Tuning a minibinder against a clostridial ACT domain protein

The target is an ACT domain-containing protein from Clostridia: MAIKQLTVFIQNKKGSVASVTEILSKNNVNLRALSIAETQDFGILRIVVNDNQTAEKVLTENGYLIKNIDIVGVKIGDEPGQLTSALNVLDYAGINVEYLYAFMARTEKHAYVVLRVEENEEAECVLTNAGFKLITQADVDKL

The starting binder has 64 residues: NKDKKEVKKILNLLKQLGKDFDDPEAEKVVKILKENPEKISVKKLKKIIKKIVKRLKKKQKKNQ

Here is the predicted structure of the unmutated complex.
């Protein structure tokens, strides 16, 4: 089952990322993971939060261009090569990973990663058949 | 050179904008621009991004 990513278009000027995070903080939304792709003037901020509905509402009200999308979250074990193994399983199945990023928090035994793929259900099936555990939105909320 | 690197970053950003916002028109624009690399300037690319963002914001408002 996929989790939610909120994608936010930002102008890459002084304080843009901080402004987004401040709005989230003021509305009691916890940031679980983030990634940014940027140029000199523009950026795309990707975030995973514990209260996606509130985040979407408050960022929309503050005039941000946003999009909520479904993405795949996976638990990665603490042994070397576990991420490589997951990526190889997807590659062998012909599934392209457009991008990935990690959660800020981890346990002693696990890290959590987000994967953008074209067909979520296909990637989820391949990963679970290979023995990987997926992250639910309930997991994201509890972290 | 700095301009060539910035053009690549902006084209990549535009591609990612199309992917993350599910906007196939942005992806088509990237294809067309890559086919005519001599005509790509940082200034032209910034204008294209602004137009796409303006269109997407207008669409977002209508869905509210």
């Amino acid at each position: 089952m996929a989790i939610k990513q909120l994608t936010v278009f930002i102008q890459n000027k002084k304080g843009s990322v901080a402004s987004v995070t401040e709005i989230l903080s003021k509305n009691n939304v916890n940031l679980r993971a983030l990634s940014i792709a940027e140029t000199q003037d523009f950026g795309i901020l990707r975030i995973v939060v514990n209260d996606n509905q509130t985040a979407e509402k408050v960022l929309t009200e503050n005039g941000y261009l946003i999009k909520n999308i479904d993405i795949v979250g996976v638990k990665i074990g603490d042994e070397p090569g576990q991420l490589t193994s997951a990526l190889n399983v997807l590659d062998y199945a012909g599934i392209n990973v457009e991008y990935l990023y990690a959660f800020m928090a981890r346990t002693e035994k696990h890290a959590y990663v987000v994967l953008r793929v074209e067909e979520n259900e296909e990637a989820e099936c391949v990963l679970t058949n290979a023995g990987f555990k997926l992250i639910t939105q309930a997991d994201v909320d509890k972290l | 050179n700095k301009d060539k690197k910035e053009v690549k970053k902006i084209l990549n950003l535009l591609k990612q904008l199309g992917k993350d916002f599910d906007d196939p028109e942005a992806e088509k624009v990237v294809k067309i621009l890559k086919e005519n690399p001599e005509k790509i300037s940082v200034k032209k690319l910034k204008k294209i991004i602004k137009k796409i963002v303006k269109r997407l914001k207008k669409k977002q408002k209508k869905n509210q």

The site consists mostly of target strands and loops. The binder's first helix lays Leu13 against target Thr39, Phe42, Gly43 and Ile44, and pairs Asp20 with target Arg46 and Arg116. Its third helix covers target Phe9, Phe42 and Leu65. Every structure and binding verdict here comes from computation, not experiment. Each candidate builds on the running best, and its replacements carry forward only if it does better.

Would Asp20Val/Ile49Phe make predicted binding worse or better? Worse. Valine cannot keep the aspartate's salt bridges to target Arg46 and Arg116 or its hydrogen bond to Tyr99, a likely cost. Binder Phe49 merely touches the same two target rings as isoleucine.

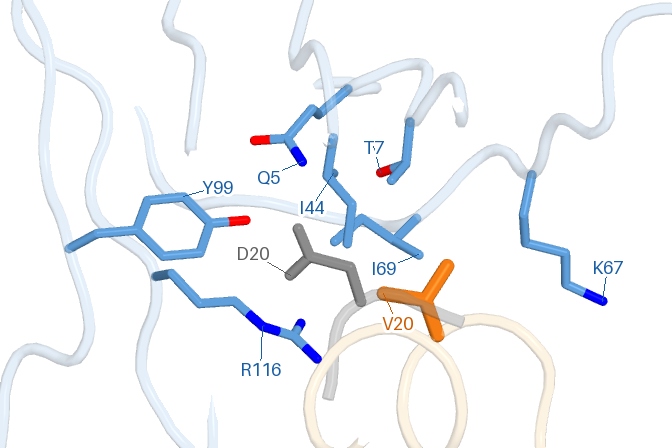
Asp20Val near target Thr7, Lys67, Tyr99 and Arg116, with the old side chain gray, the new one orange and target residues blue. Each close-up shows one of several predicted models, with close polar atoms joined by dashes; some don't hold up in repeat predictions, and the text doesn't count them.

Which direction does modelled binding move with Gln16Ser/Ile49Thr/Gln60Glu? Sharply downward. Binder Ser16 still bonds to target Arg46, but Thr49 loses target Phe9. Glu60 trades two hydrogen bonds to the target backbone for one to Gln11, perhaps because glutamate lacks glutamine's hydrogen bond donor.

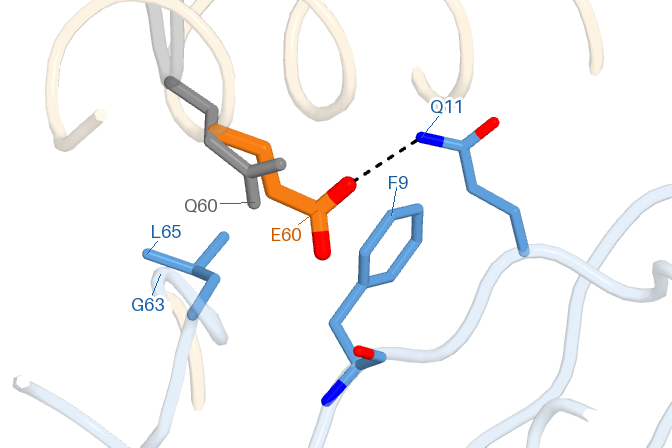
Gln60Glu beside target Phe9, Gln11 and Leu65.

Does Leu13Arg/Phe21Ile/Lys57Tyr favour predicted binding or disfavour it? It strongly disfavours it. The binder cannot be placed reliably, so there are no new contacts to read. Putting a charge into Leu13's largely nonpolar seat is one plausible cause.

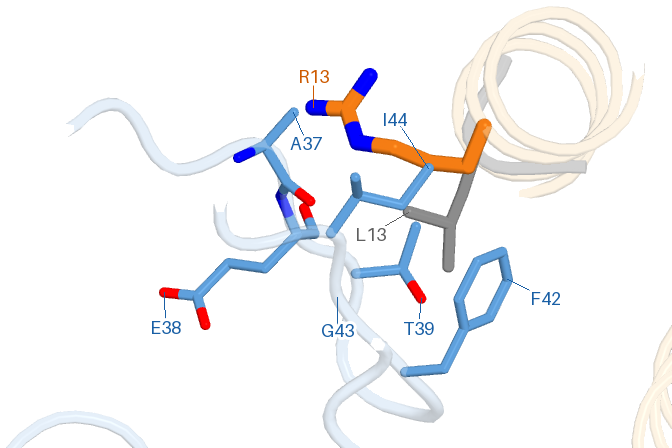
Leu13Arg with target Thr39, Phe42 and Ile44.

Does Glu6Asn/Asp20Tyr hurt computed binding? Yes, badly. Binder Tyr20 keeps a hydrogen bond to target Tyr99, but its neutral ring forms neither salt bridge. The shorter Asn6 loses the bond to the backbone of target Gln40.

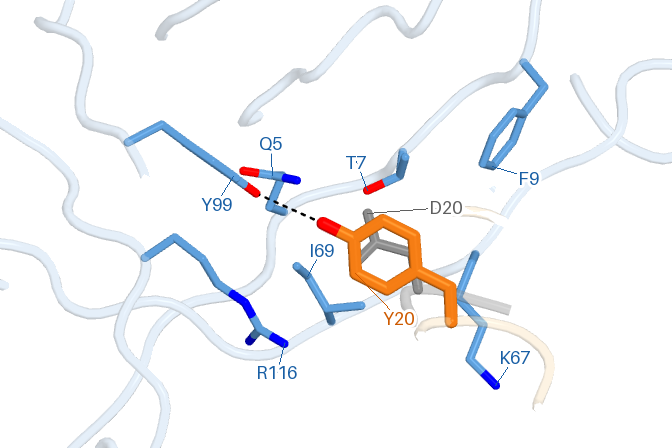
Asp20Tyr among target Thr7, Phe9, Ile69 and Tyr99.

Would Lys9Arg/Asp20Tyr/Asp22Ser be expected to bind worse or better? Worse. Binder Arg9 gains packing against target Thr39, but removing two acids sacrifices salt bridges to target Arg46, Arg116 and Lys67, which probably outweighs that gain.

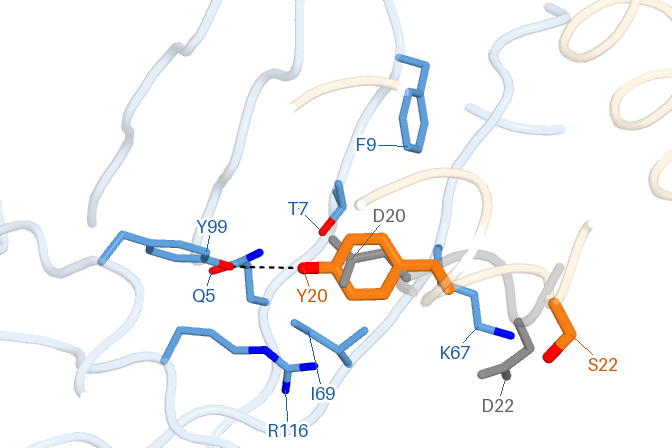
Asp20Tyr and Asp22Ser near target Lys67, Tyr99 and Arg116.

Which way does predicted binding go with Ile49Tyr/Lys57Glu? Downward. Binder Tyr49 leaves target Phe9 and hydrogen bonds to Asp41, while binder residue 57 moves from target Leu65 to Phe9. The whole binder shifts, and its first helix loses contacts with target Thr39 and Gln40.

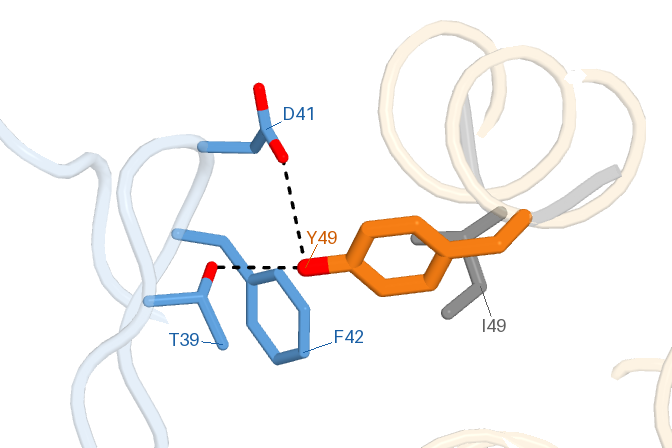
Ile49Tyr beside target Thr39, Asp41 and Phe42.

Does Ile10Leu/Gly18Pro favour binding in the model or disfavour it? It disfavours it. The contacts do not explain this, since binder Leu10 keeps target Thr39 and adds Phe42. Pro18 has no stable target partner, but proline lacks a backbone NH and may disturb the helix.

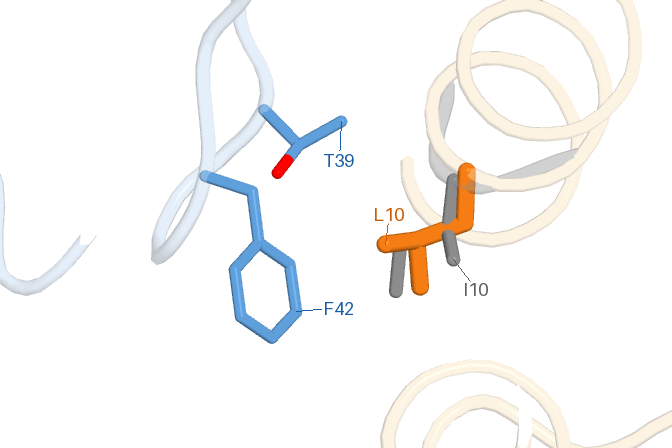
Ile10Leu next to target Thr39 and Phe42.

Does Lys8Ala/Gln16Trp hurt predicted binding? No, it helps, and this candidate becomes the running best. Binder Trp16 exchanges a hydrogen bond to target Arg46 for packing against Glu98, Tyr99 and Arg116. Its broad ring may supply the gain, though Ala8, which makes no lasting target contact, could help by steadying the helix.

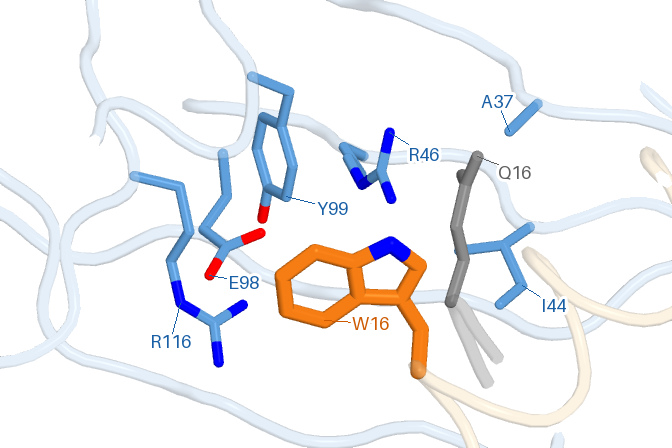
Gln16Trp among target Arg46, Glu98, Tyr99 and Arg116.

Would Leu13Pro/Asp20Tyr/Leu56Ile leave modelled binding worse or better? Much worse. Binder Pro13 loses target Thr39, Gly43 and Ile44 and probably strains the helix, while Tyr20 forfeits the salt bridge to target Arg116. Binder Ile56 still rests on target Leu65.

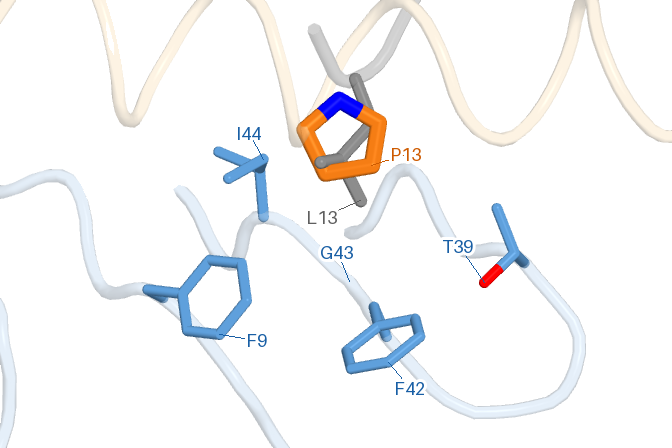
Leu13Pro near target Phe9, Phe42 and Ile44.

Where does Lys19Glu/Leu56Trp/Lys57Glu take computed binding? Far downward. Binder Glu19 gains a salt bridge to target Arg116 but sits near Glu98, where attraction likely turns to repulsion. Binder Trp56 adds target Phe9, while Glu57 lets go of target Gly63 and Leu65.

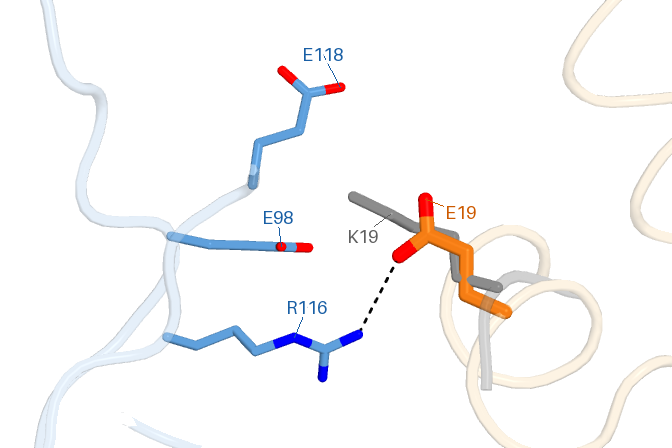
Lys19Glu with target Glu98, Arg116 and Glu118.

Is Leu13Phe/Trp16Gln/Lys19Gly predicted to favour binding or disfavour it? To favour it, and all three replacements enter the running best. Binder Phe13 keeps leucine's partners and adds target Ala37 and Glu38, suggesting that the ring fills this surface more fully. Gln16 regains target Arg46, and Gly19 gives up lysine's salt bridges but bonds through its backbone to target Arg116. No single change can claim the credit.

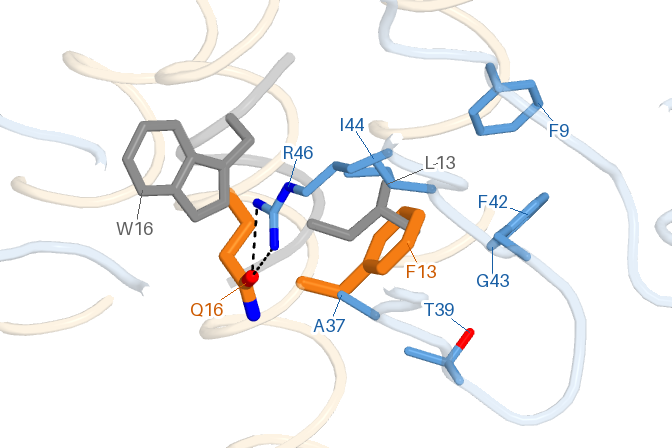
Leu13Phe and Trp16Gln against target Ala37, Phe42, Ile44 and Arg46.

Does Asp20Gln/Val53Phe hurt expected binding? Yes, severely. Both new side chains touch more of the target, yet neutral Gln20 loses the links to target Arg46 and Tyr99, and binder Phe13 slips off target Ala37, Glu38 and Thr39. Extra contact seems a poor substitute for those interactions.

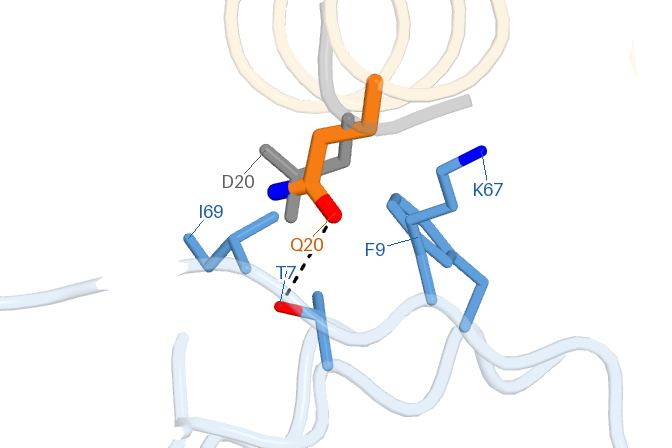
Asp20Gln near target Thr7, Phe9, Lys67 and Ile69.

Would Gln16Glu/Asp20Asn make computed binding worse or better? Far worse. Binder Glu16 takes over the salt bridge to target Arg46, but Asn20 loses the hydrogen bonds to target Thr7 and Tyr99, and binder Phe13 again sheds packing. The acid's exact location appears to matter.

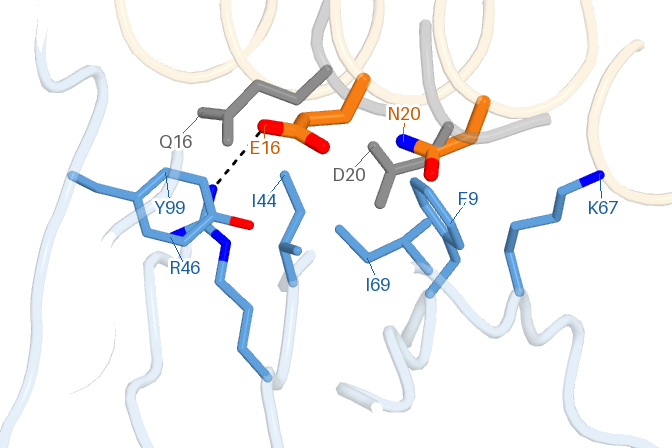
Gln16Glu and Asp20Asn with target Phe9, Arg46, Lys67 and Tyr99.

Which direction does predicted binding move with Asp3Glu/Lys50Arg? It stays about flat, so the running best stands. Binder Glu3 has no persistent target contact. Arg50 adds a salt bridge to target Asp41, possibly too exposed to water to be worth much.

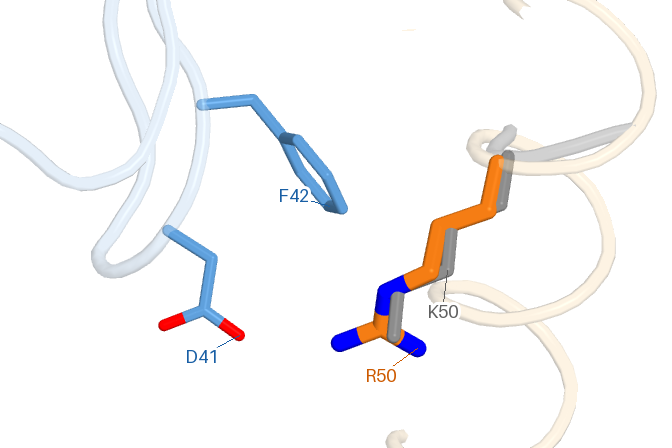
Lys50Arg beside target Asp41 and Phe42.

Does Phe13Asp/Phe21Ser favour modelled binding or disfavour it? It heavily disfavours it, and no dependable bound arrangement emerges. Small polar groups replace two binder rings, one over target Phe42 and Ile44 and the other over Thr7 and Leu65, presumably removing much of the hydrophobic grip.

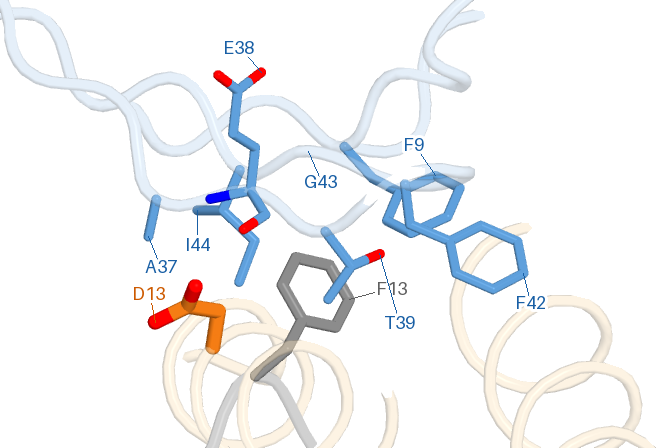
Phe13Asp overlaid on the earlier pose, near target Phe9, Phe42 and Ile44.

Does Phe13Leu/Gly19Lys/Lys50Arg hurt predicted binding? Yes, it does. Binder Leu13 loses target Phe9 and Glu38, and Lys19 only grazes target Arg116, without the backbone bond. Since Lys50Arg appeared in a neutral candidate, the two reversions are the likelier causes.

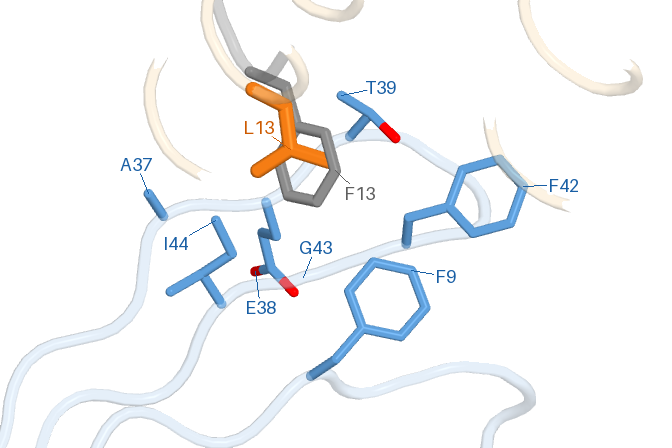
Phe13Leu among target Phe9, Glu38, Phe42 and Ile44.

Would Phe13Gly/Leu17Val/Phe21Ala be expected to bind worse or better? Much worse. Where the binder sits becomes uncertain. All three replacements trim nonpolar side chains that lay against the target, probably leaving too little surface to bury, and glycine may also loosen the helix.

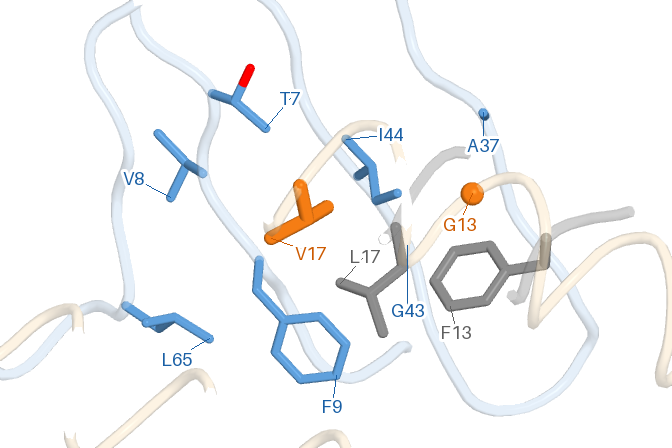
Phe13Gly and Leu17Val overlaid on the earlier pose, near target Phe9, Ala37 and Ile44.

Which way does computed binding move with Leu14Ala/Gly18Val/Lys57Arg? Upward, making this the running best. Binder Arg57 keeps target Leu65 and adds a hydrogen bond to the backbone of Gly63, a natural role for arginine's donor-rich tip. Ala14 and Val18 hold no regular target contact but could contribute by altering the binder's helix.

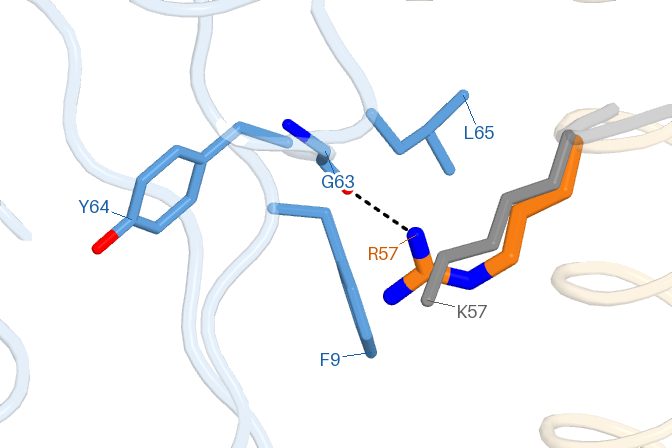
Lys57Arg beside target Gly63, Tyr64 and Leu65.

Does Lys28Arg/Lys50Glu favour predicted binding or disfavour it? Neither, it seems, and the pair is not kept. Binder Arg28, in the second helix, does not engage the target. Glu50 leans on target Phe42 as lysine did, suggesting that charge matters little there.

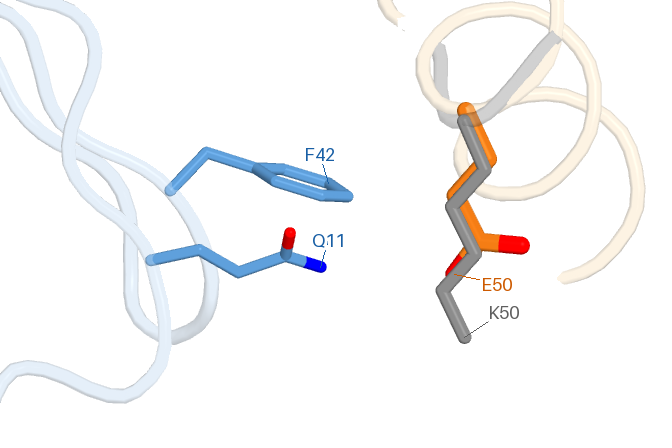
Lys50Glu near target Gln11 and Phe42.

The best design overall carries Lys8Ala/Leu13Phe/Leu14Ala/Gly18Val/Lys19Gly/Lys57Arg. Its interface is modelled with confidence, and its predicted binding is far better than the starting binder's.

Its sequence is: NKDKKEVAKILNFAKQLVGDFDDPEAEKVVKILKENPEKISVKKLKKIIKKIVKRLRKKQKKNQ

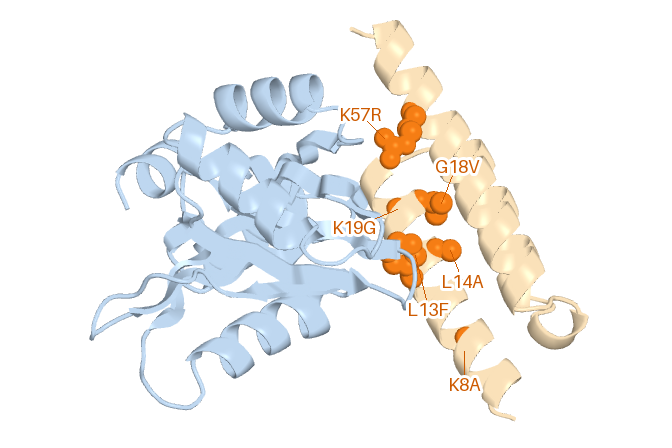
The final complex, with the target pale blue, the binder pale orange and side chains that differ from the start as orange spheres.

The predictions favour large hydrophobic side chains at binder positions 13 and 21, with phenylalanine at both in the best design. Between them they favour Asp20, which links target Arg46, Thr7 and Tyr99. Every candidate replacing it fares worse, though always with other changes alongside. Binder Gln16 and the Gly19 backbone extend this polar network to target Arg46 and Arg116.

On the third helix, the favoured design puts nonpolar Ile49, Val53 and Leu56 over target Phe42, Phe9 and Leu65, while binder Arg57 and Gln60 hydrogen bond to the target backbone. Position 50 appears to accept either charge. As far as grouped replacements can show, the predictions argue against proline in the first helix, small or charged residues at 13, smaller side chains at 21, a neutral residue at 20, and glutamate at 19, 57 or 60.